# Editing a minibinder against a Pseudomonas glycosyl transferase

The target is a Pseudomonas protein with a glycosyl transferase family 51 domain, possibly shown only in part: MKSKVVAFFSSVRLRFEKVVSLYYDLLGRVEMVVIKIREVDSEIGCSRVLPSLIVQKMLVVAEDKRFWSHPGFDILAILRSIAFTAAGRSQGGSTVIQQLVRIITGRYERTIRRKVEEIFVAYHVSKALDRSIFLRVYLSMAYYGTGMEGFDKFIDKKMLFHIGDLDLATMAVARLKYPEPSRVSERRFDQIRRREAYLVLRFNAFKNKEV

The starting binder has 63 residues: RKPTPEELEMRRFFGYSPDDVERNRPRYALFLAILMAALANPDGSPLRYLLDAAFFYRADRRR

Computed backbone of the complex, before any changes:
């Protein structure tokens, strides 16, 4: 009897220790993500180009339309993603902050554990920083295609001179969904063009509602 | 803390109140607590199994 009782409490203690260890590991991850975001943000406007407010608005329209109302993850987006998955369709359910956490941590495993850890980190990171920081830092770190890691590289490689802010925003944000490879197939080119057209329509719908 | 002029413009453009995040925070904290509780359960527990199925139904957990 004593040895079975000891075995039981040893099992409960080990599980509790694993939970506590995970919690502190995740808090450490939150701190490292916050530090990296602040580091990148301090470079914006100096060694990094500041993405205009139109680019940041387009990002929200395209990737995270409830960005200004959720605390780092979006319950409705998650539920919608689950429903699409149950119907056999692919639909992203992650926020800009979650995507930024993935970029910084480099964790892309397709497991419930990884997803929950990312949501935990995104929730706490969202509390630590002003919300506008996430948009400009995400754009500065995102992948736009081969040789275009970051908004600066996107600007440089595409040699974008004399174009309007809306056209620039449309081109950049479309490539967040359909990254441009070094050799662009006709299919990928059509995907990007259709996405650009869609984004212009979506953006104008929001703009018209403002007034 | 005061919102920046850029934050105010973004909120006006998308139609969200400055208080929306904090008003929703308790229900989001509860949702997150439920997800974290799922991680505390061993693989194959009913709660963890349901969450795996809900998030990744096409992904085979048994591999």
């Amino acid at each position: 009897m004593k040895s079975k009782v000891v075995a039981f409490f040893s099992s409960v203690r080990l599980r509790f220790e694993k939970v506590v260890s995970l919690y502190y590991d995740l808090l450490g991850r939150v701190e490292m993500v916050v530090i990296k975001i602040r580091e990148v943000d301090s470079e914006i406007g100096c060694s990094r180009v500041l993405p205009s407010l139109i680019v940041q608005k387009m990002l929200v329209v395209a990737e995270d339309k409830r960005f200004w109302s959720h605390p780092g993850f979006d319950i409705l987006a998650i539920l919608r993603s689950i429903a699409f998955t149950a119907a056999g369709r692919s639909q992203g359910g992650s926020t800009v902050i979650q995507q930024l956490v993935r970029i910084i941590t480099g964790r892309y495993e397709r497991t419930i554990r990884r997803k929950v850890e990312e949501i935990f980190v995104a929730y706490h990171v969202s509390k630590a920083l002003d919300r506008s920081i996430f948009l400009r830092v995400y754009l500065s770190m995102a992948y736009y295609g081969t040789g275009m890691e970051g908004f600066d590289k996107f600007i440089d490689k595409k040699m974008l001179f004399h174009i309007g802010d809306l056209d620039l925003a449309t081109m950049a944000v479309a490539r967040l969904k359909y990254p441009e490879p070094s050799r662009v197939s006709e299919r990928r080119f059509d995907q990007i063009r259709r996405r650009e057209a869609y984004l212009v329509l979506r953006f104008n719908a929001f703009k018209n509602k403002e007034v | 803390r005061k919102p920046t002029p850029e934050e105010l413009e973004m909120r006006r453009f998308f139609g969200y109140s400055p208080d929306d995040v904090e008003r929703n925070r308790p229900r989001y904290a509860l949702f997150l607590a439920i997800l974290m509780a799922a991680l505390a359960n061993p693989d194959g527990s009913p709660l963890r199994y349901l969450l795996d199925a809900a998030f990744f139904y096409r992904a085979d957990r048994r591999r």

The site spans several target helices and a loop carrying Trp68, Ser69 and Phe73, mixing hydrophobic patches with charged side chains. All structures and binding effects here are computed estimates that experiments would have to confirm.

Each trial edits the incumbent, the best design so far. Edited residues are the binder's, and the residues they touch are the target's.

## Trial 1

Q: Phe13 packs against Lys57, Phe203, Phe206 and Lys207; Leu32 against Phe73, Ile119, Phe120 and Tyr123. Arg48 grazes Ile112 and Arg113. Any binding benefit from F13Q, L32K and R48Y?

A: None. They are a large predicted liability. Gln13 hydrogen-bonds to Lys57, Lys32 hydrogen-bonds to His124, and Tyr48 meets Ile112. Putting polar groups into two aromatic patches probably costs more than these contacts repay.

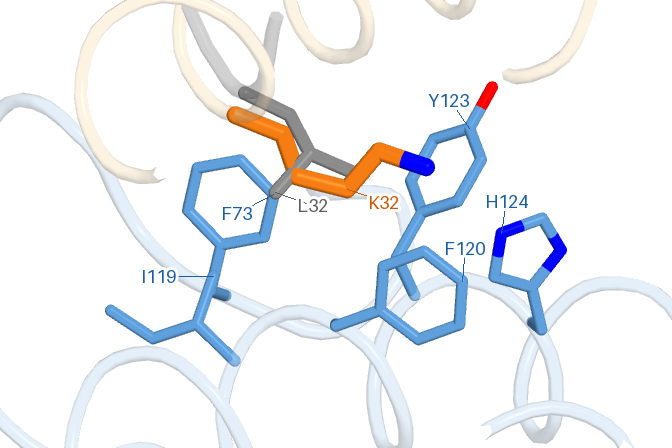
L32K near target Phe73, Phe120 and His124, with the old side chain gray, the new one orange and target residues blue. Only one of the repeated predictions is pictured each time, with dashes for its possible hydrogen bonds; the description keeps to bonds found in a majority of the models.

## Trial 2

Q: Leu35 lies against Val116 and Ile119. What is the predicted binding consequence of L35I?

A: None. Isoleucine keeps both partners, as befits a similar hydrophobic side chain. The incumbent stays.

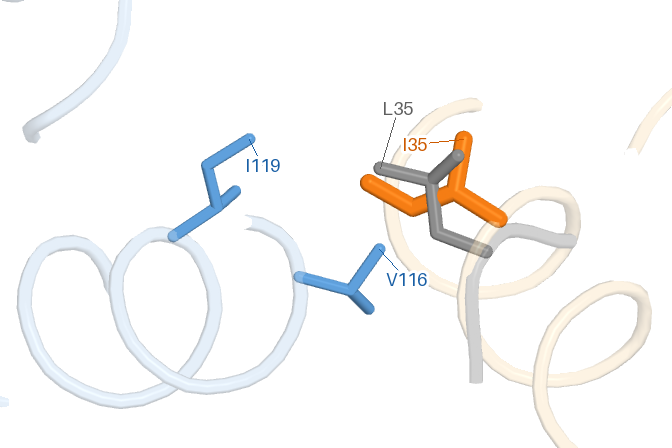
L35I beside target Val116 and Ile119.

## Trial 3

Q: Phe13 sits by Phe203 and Phe206, Phe31 touches Phe73 and Ile75, and Leu51 touches Ile112. Does the F13V, F31M, L51K variant hold the target more tightly?

A: Seemingly not; its predicted grip loosens sharply. No reliable pose emerges, though losing two rings and charging a hydrophobic contact could all contribute.

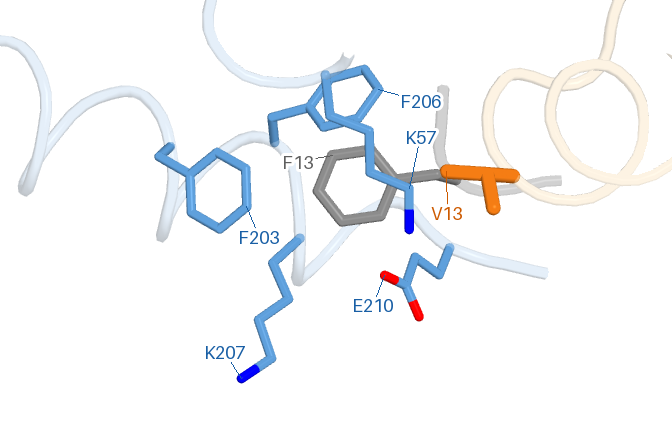
F13V with target Lys57, Phe203 and Phe206.

## Trial 4

Q: Phe14 nestles among Lys57, Val60, Val61, Trp68 and Phe206. Does F14D reduce affinity?

A: Yes, the predicted drop is large. Asp14 only brushes Trp68, and binder Glu9 loses its salt bridge to Lys57. A short, charged side chain appears unable to fill this greasy pocket.

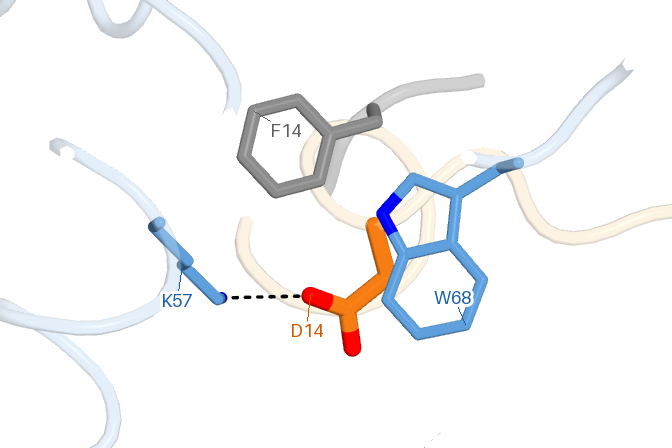
F14D near target Lys57 and Trp68, with the old binder laid onto the new pose.

## Trial 5

Q: Arg11 rests on Trp68. Any binding benefit from R11Y?

A: Yes, a predicted benefit, and this becomes the incumbent. Tyr11 keeps the same partner. An aromatic ring may suit tryptophan's surface better than flexible arginine, but the contacts alone don't explain the gain.

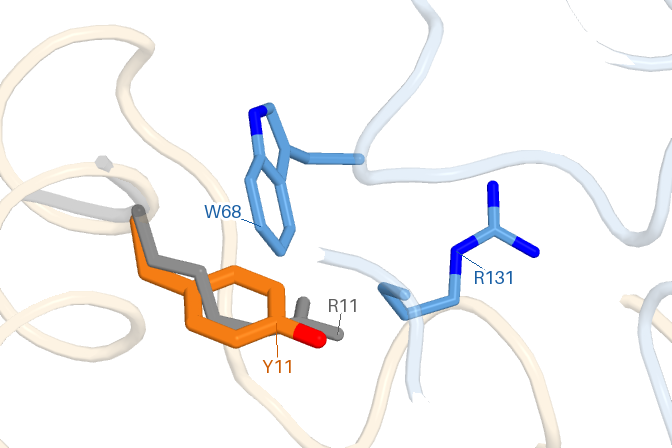
R11Y beside target Trp68 and Arg131.

## Trial 6

Q: Phe14 fills its pocket, Tyr28 lies along His70, Pro71 and Phe73 through Ile75, and Phe55 touches Ile78, Ile82 and Ile112. What verdict describes the predicted effect of F14K, Y28M and F55Y?

A: Decline. It is steep, and the binder's placement becomes uncertain. A charge at position 14 is again a suspect, though not isolated here.

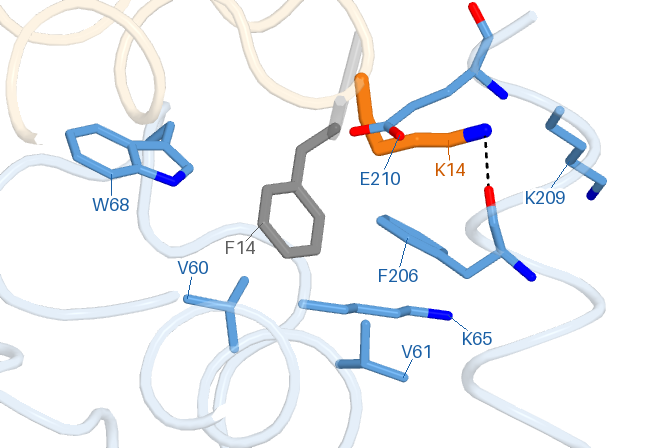
F14K with target Val60, Val61, Trp68 and Phe206.

## Trial 7

Q: Leu39 contacts Arg113 and Val116. Does L39V tighten the hold?

A: Seemingly not; the predicted grip stays similar. Valine reaches both partners, suggesting that a smaller side chain suffices. The incumbent keeps leucine.

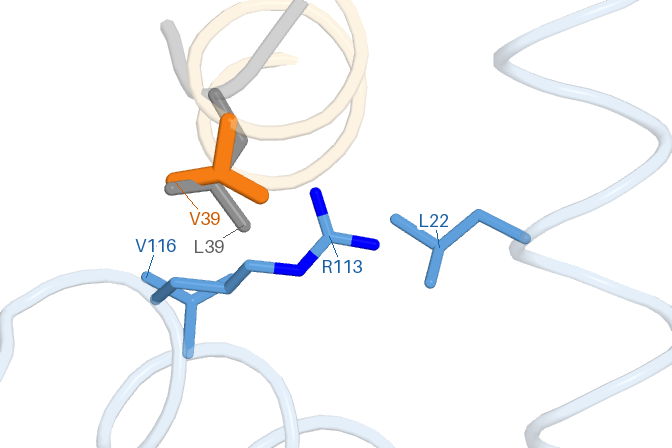
L39V near target Arg113 and Val116.

## Trial 8

Q: Glu9 forms a salt bridge with Lys57, Phe13 covers the neighboring aromatics, and Arg25 leans on Tyr123 and Lys127. Do E9R, F13N and R25K reduce affinity?

A: Yes, heavily in the prediction, which finds no convincing pose. Charge reversal beside Lys57 and loss of the binder's Phe13 ring are both plausible causes.

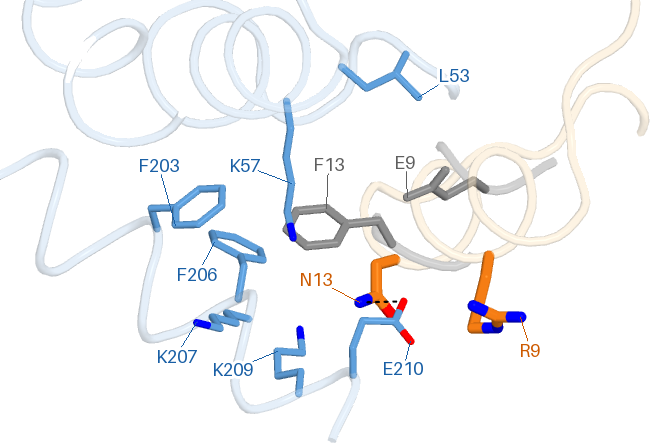
F13N and E9R near target Lys57, Phe203 and Phe206.

## Trial 9

Q: Tyr11 touches Trp68, Asp20 touches Ser69, and Ala29 just reaches Tyr123. Any benefit from Y11M, D20L and A29V?

A: None. They are a predicted liability. Neither Met11 nor Leu20 keeps a stable contact, and Val29 still only skims Tyr123. The loosened hold on the target loop may be responsible.

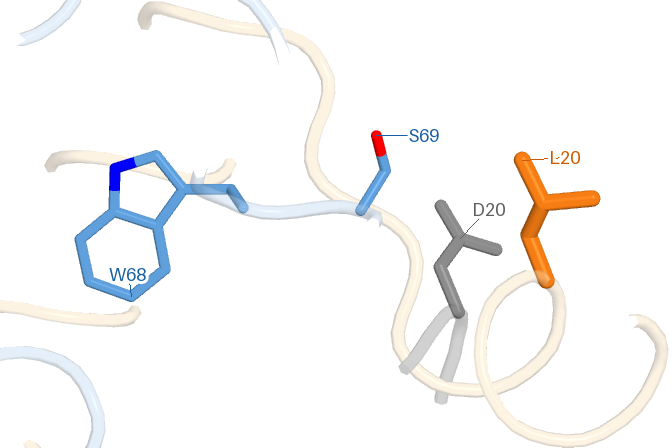
D20L near target Trp68 and Ser69.

## Trial 10

Q: Val21 meets Ser69, His70, Pro71 and Arg131. What does V21I do to predicted binding?

A: Nothing. Isoleucine also reaches Trp68, so there seems to be room for it, but the incumbent stands.

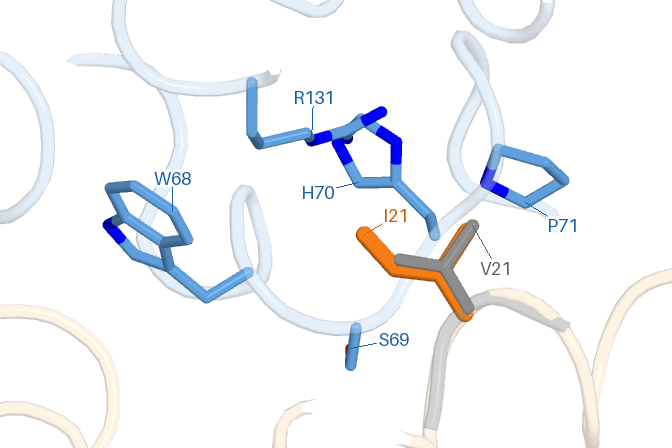
V21I among target Trp68, Ser69, His70, Pro71 and Arg131.

## Trial 11

Q: Phe13 lies on its aromatic patch, Tyr16 on Arg66, Trp68 and Ser69, and Ala54 on Ile82. Does the F13Q, Y16E, A54R variant hold on more tightly?

A: Seemingly not; its modelled grip loosens. Gln13 hydrogen-bonds to Lys57 but leaves the aromatics, Glu16 retains only Trp68, and Arg54 grazes Thr85. Lost packing is a likely cause, along with binder Glu9's broken salt bridge.

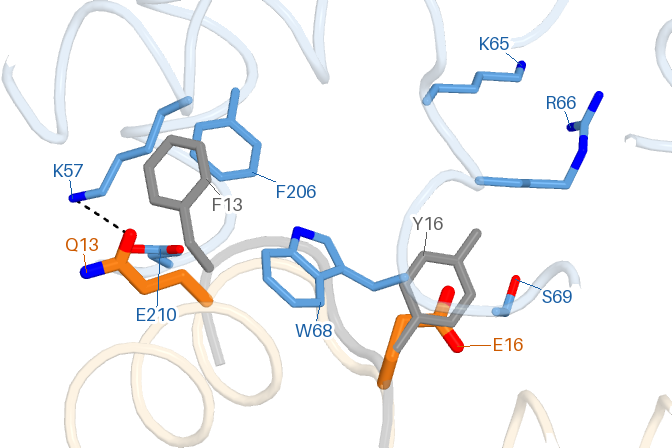
F13Q and Y16E near target Lys57, Trp68 and Phe206.

## Trial 12

Q: Arg27 brushes Ile75, Tyr28 lies along the loop around Phe73, and Asp52 touches Ile112. Do R27L, Y28H and D52Y reduce affinity?

A: No, they raise predicted affinity, and all three carry forward. Leu27 packs against Ile75, and His28 hydrogen-bonds to Phe73's backbone. Tyr52 finds Phe16 and Val19, suggesting that the binder's third helix has shifted. Two charges give way to hydrophobic packing, which may help, but no edit can be credited alone.

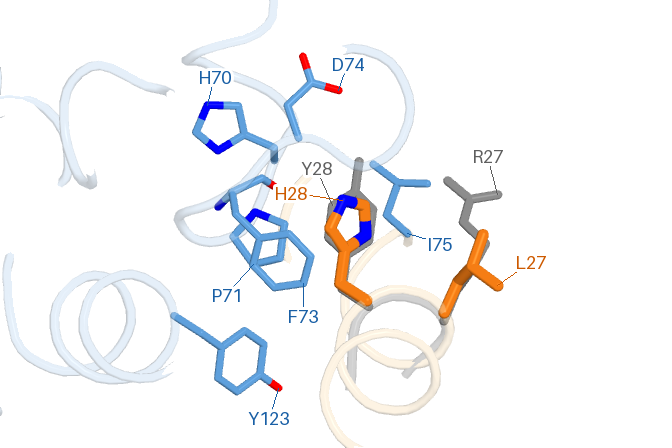
Y28H and R27L beside target Pro71, Phe73 and Ile75.

## Trial 13

Q: Tyr16 touches Arg66, Trp68 and Ser69, and Leu39 touches Arg113 and Val116. Arg48 sits against the like-charged Arg15. Any benefit from Y16H, L39V and R48E?

A: Yes, a predicted benefit, giving a new incumbent. His16 keeps Trp68 and Ser69, and Val39 adds a backbone hydrogen bond to Arg113. Glu48 packs on Val12 and forms a salt bridge with Arg15. Turning repulsion into attraction is an appealing explanation, especially as L39V alone was neutral earlier, but it remains an inference.

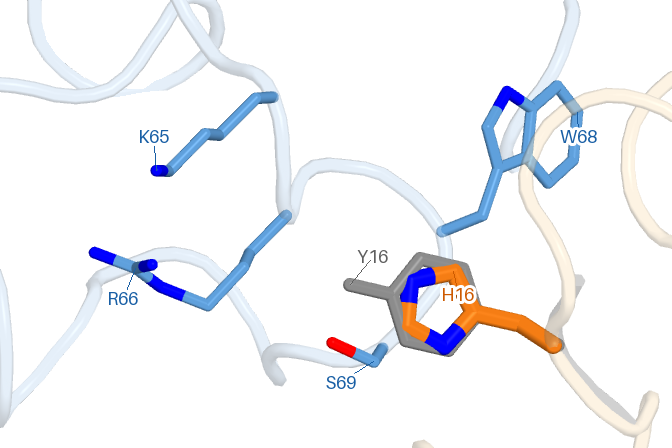
Y16H beside target Trp68 and Ser69.

## Trial 14

Q: Glu7 touches Trp68 and hydrogen-bonds to Ser132, Phe14 occupies its pocket, and Ala29 skims Tyr123. A verdict on the predicted consequence of E7D, F14Y and A29V?

A: Decline. The fall is large, although Val29 now packs on Tyr123. Asp7 loses the hydrogen bond, while Tyr14 bonds to Lys57's backbone but loses Phe206. The shorter acid, the added hydroxyl or both may be at fault.

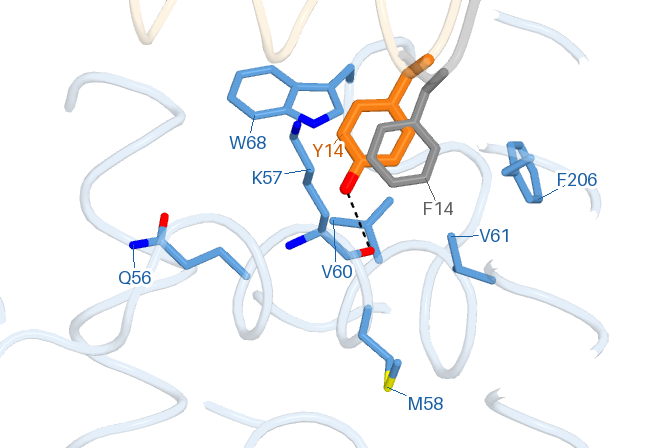
F14Y among target Lys57, Val60, Val61, Trp68 and Phe206.

## Trial 15

Q: Glu6 touches Leu53, Asp20 touches Ser69, and Phe31 spans Phe73, Ile75 and Ile78. Do E6Q, D20E and F31W strengthen the hold?

A: Seemingly not; the computed grip is similar, and the incumbent remains. Gln6 has no lasting contact, Glu20 keeps Ser69, and Trp31 keeps only Ile75. These positions appear to have some latitude.

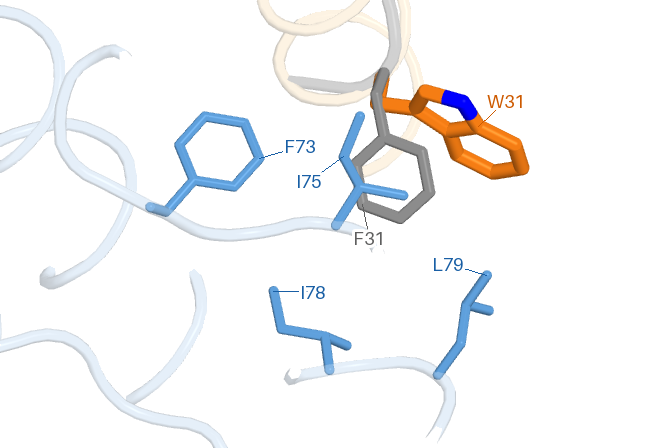
F31W near target Phe73, Ile75 and Ile78.

## Trial 16

Q: Asp60 hydrogen-bonds to His124 and, through its backbone, Lys127. Does D60N reduce affinity?

A: No, it leaves predicted affinity about as is. Asn60 preserves both bonds and adds Tyr123, so the charge seems dispensable. The incumbent keeps aspartate.

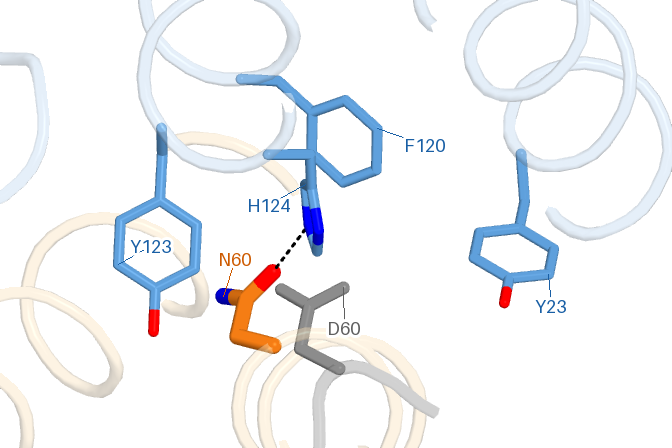
D60N beside target Tyr123 and His124.

## Trial 17

Q: Glu7 bonds to Ser132, Ala40 touches Val19, and Leu51 touches Phe16. Any benefit from E7D, A40K and L51Y?

A: None. The predicted penalty is large. Asp7 touches Trp68 but loses Ser132, Lys40 finds no steady partner, and Tyr51 moves to Val19. Binder Val39 and Asn41 also lose hydrogen bonds, so the damage may be shared.

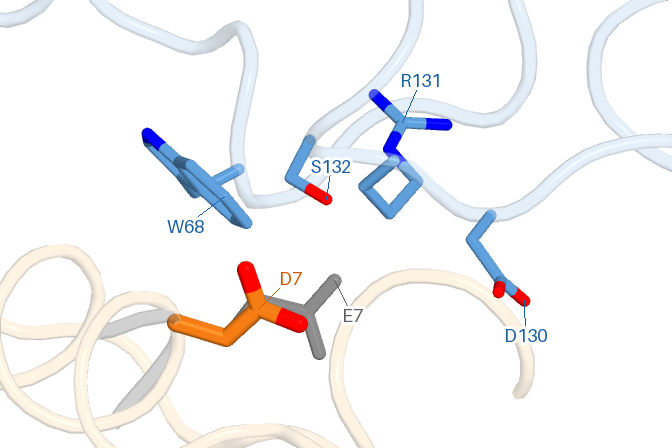
E7D near target Trp68 and Ser132.

## Trial 18

Q: Leu27 packs on Ile75, Leu32 sits among Phe73, Ile119, Phe120 and Tyr123, and Glu48 pairs with Arg15. What is predicted for L27Y, L32Y and E48K?

A: Decline. It is a large one. Tyr27 slips off Ile75, Tyr32 trades Ile119 for His124, and Lys48 forfeits the salt bridge. Extra bulk and reversed charge could each matter.

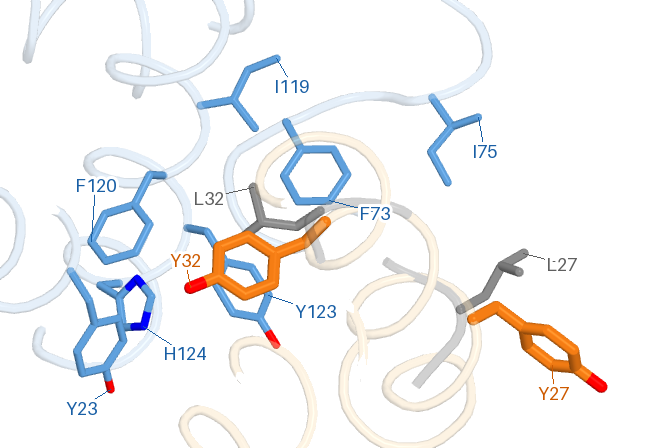
L32Y and L27Y near target Phe73, Ile75, Phe120 and His124.

## What this target wants

The best design comes from trial 13 and is predicted to bind far better than the start. It carries R11Y, Y16H, R27L, Y28H, L39V, R48E and D52Y: RKPTPEELEMYRFFGHSPDDVERNRPLHALFLAILMAAVANPDGSPLEYLLYAAFFYRADRRR

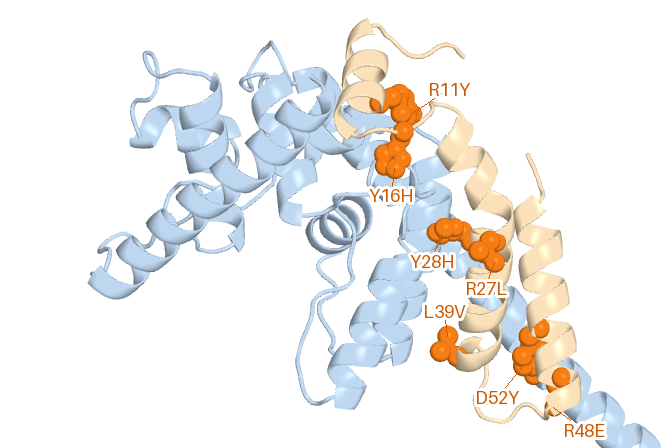
The final complex, with the target pale blue, the binder pale orange and changed side chains as orange spheres.

The predictions favor binder Phe14 in the Val60, Val61 and Trp68 pocket, and Tyr11 against Trp68; single edits support both. Evidence from combined edits favors Phe13 by target Phe203 and Phe206, and Leu32 by target Phe73 and Phe120.

The favored combinations also place Leu27 on target Ile75, His28 by target Phe73's backbone, Tyr52 on target Phe16 and Val19, and Glu48 opposite target Arg15. Binder positions 21, 35 and 39 tolerate similar aliphatic side chains, and position 60 accepts an amide.

The predictions argue against charge at binder position 14. Less conclusively, they disfavor removing the ring at 13, putting lysine or tyrosine at 32, shortening Glu7, and placing positive charge at 9 or 48, where the target already supplies it.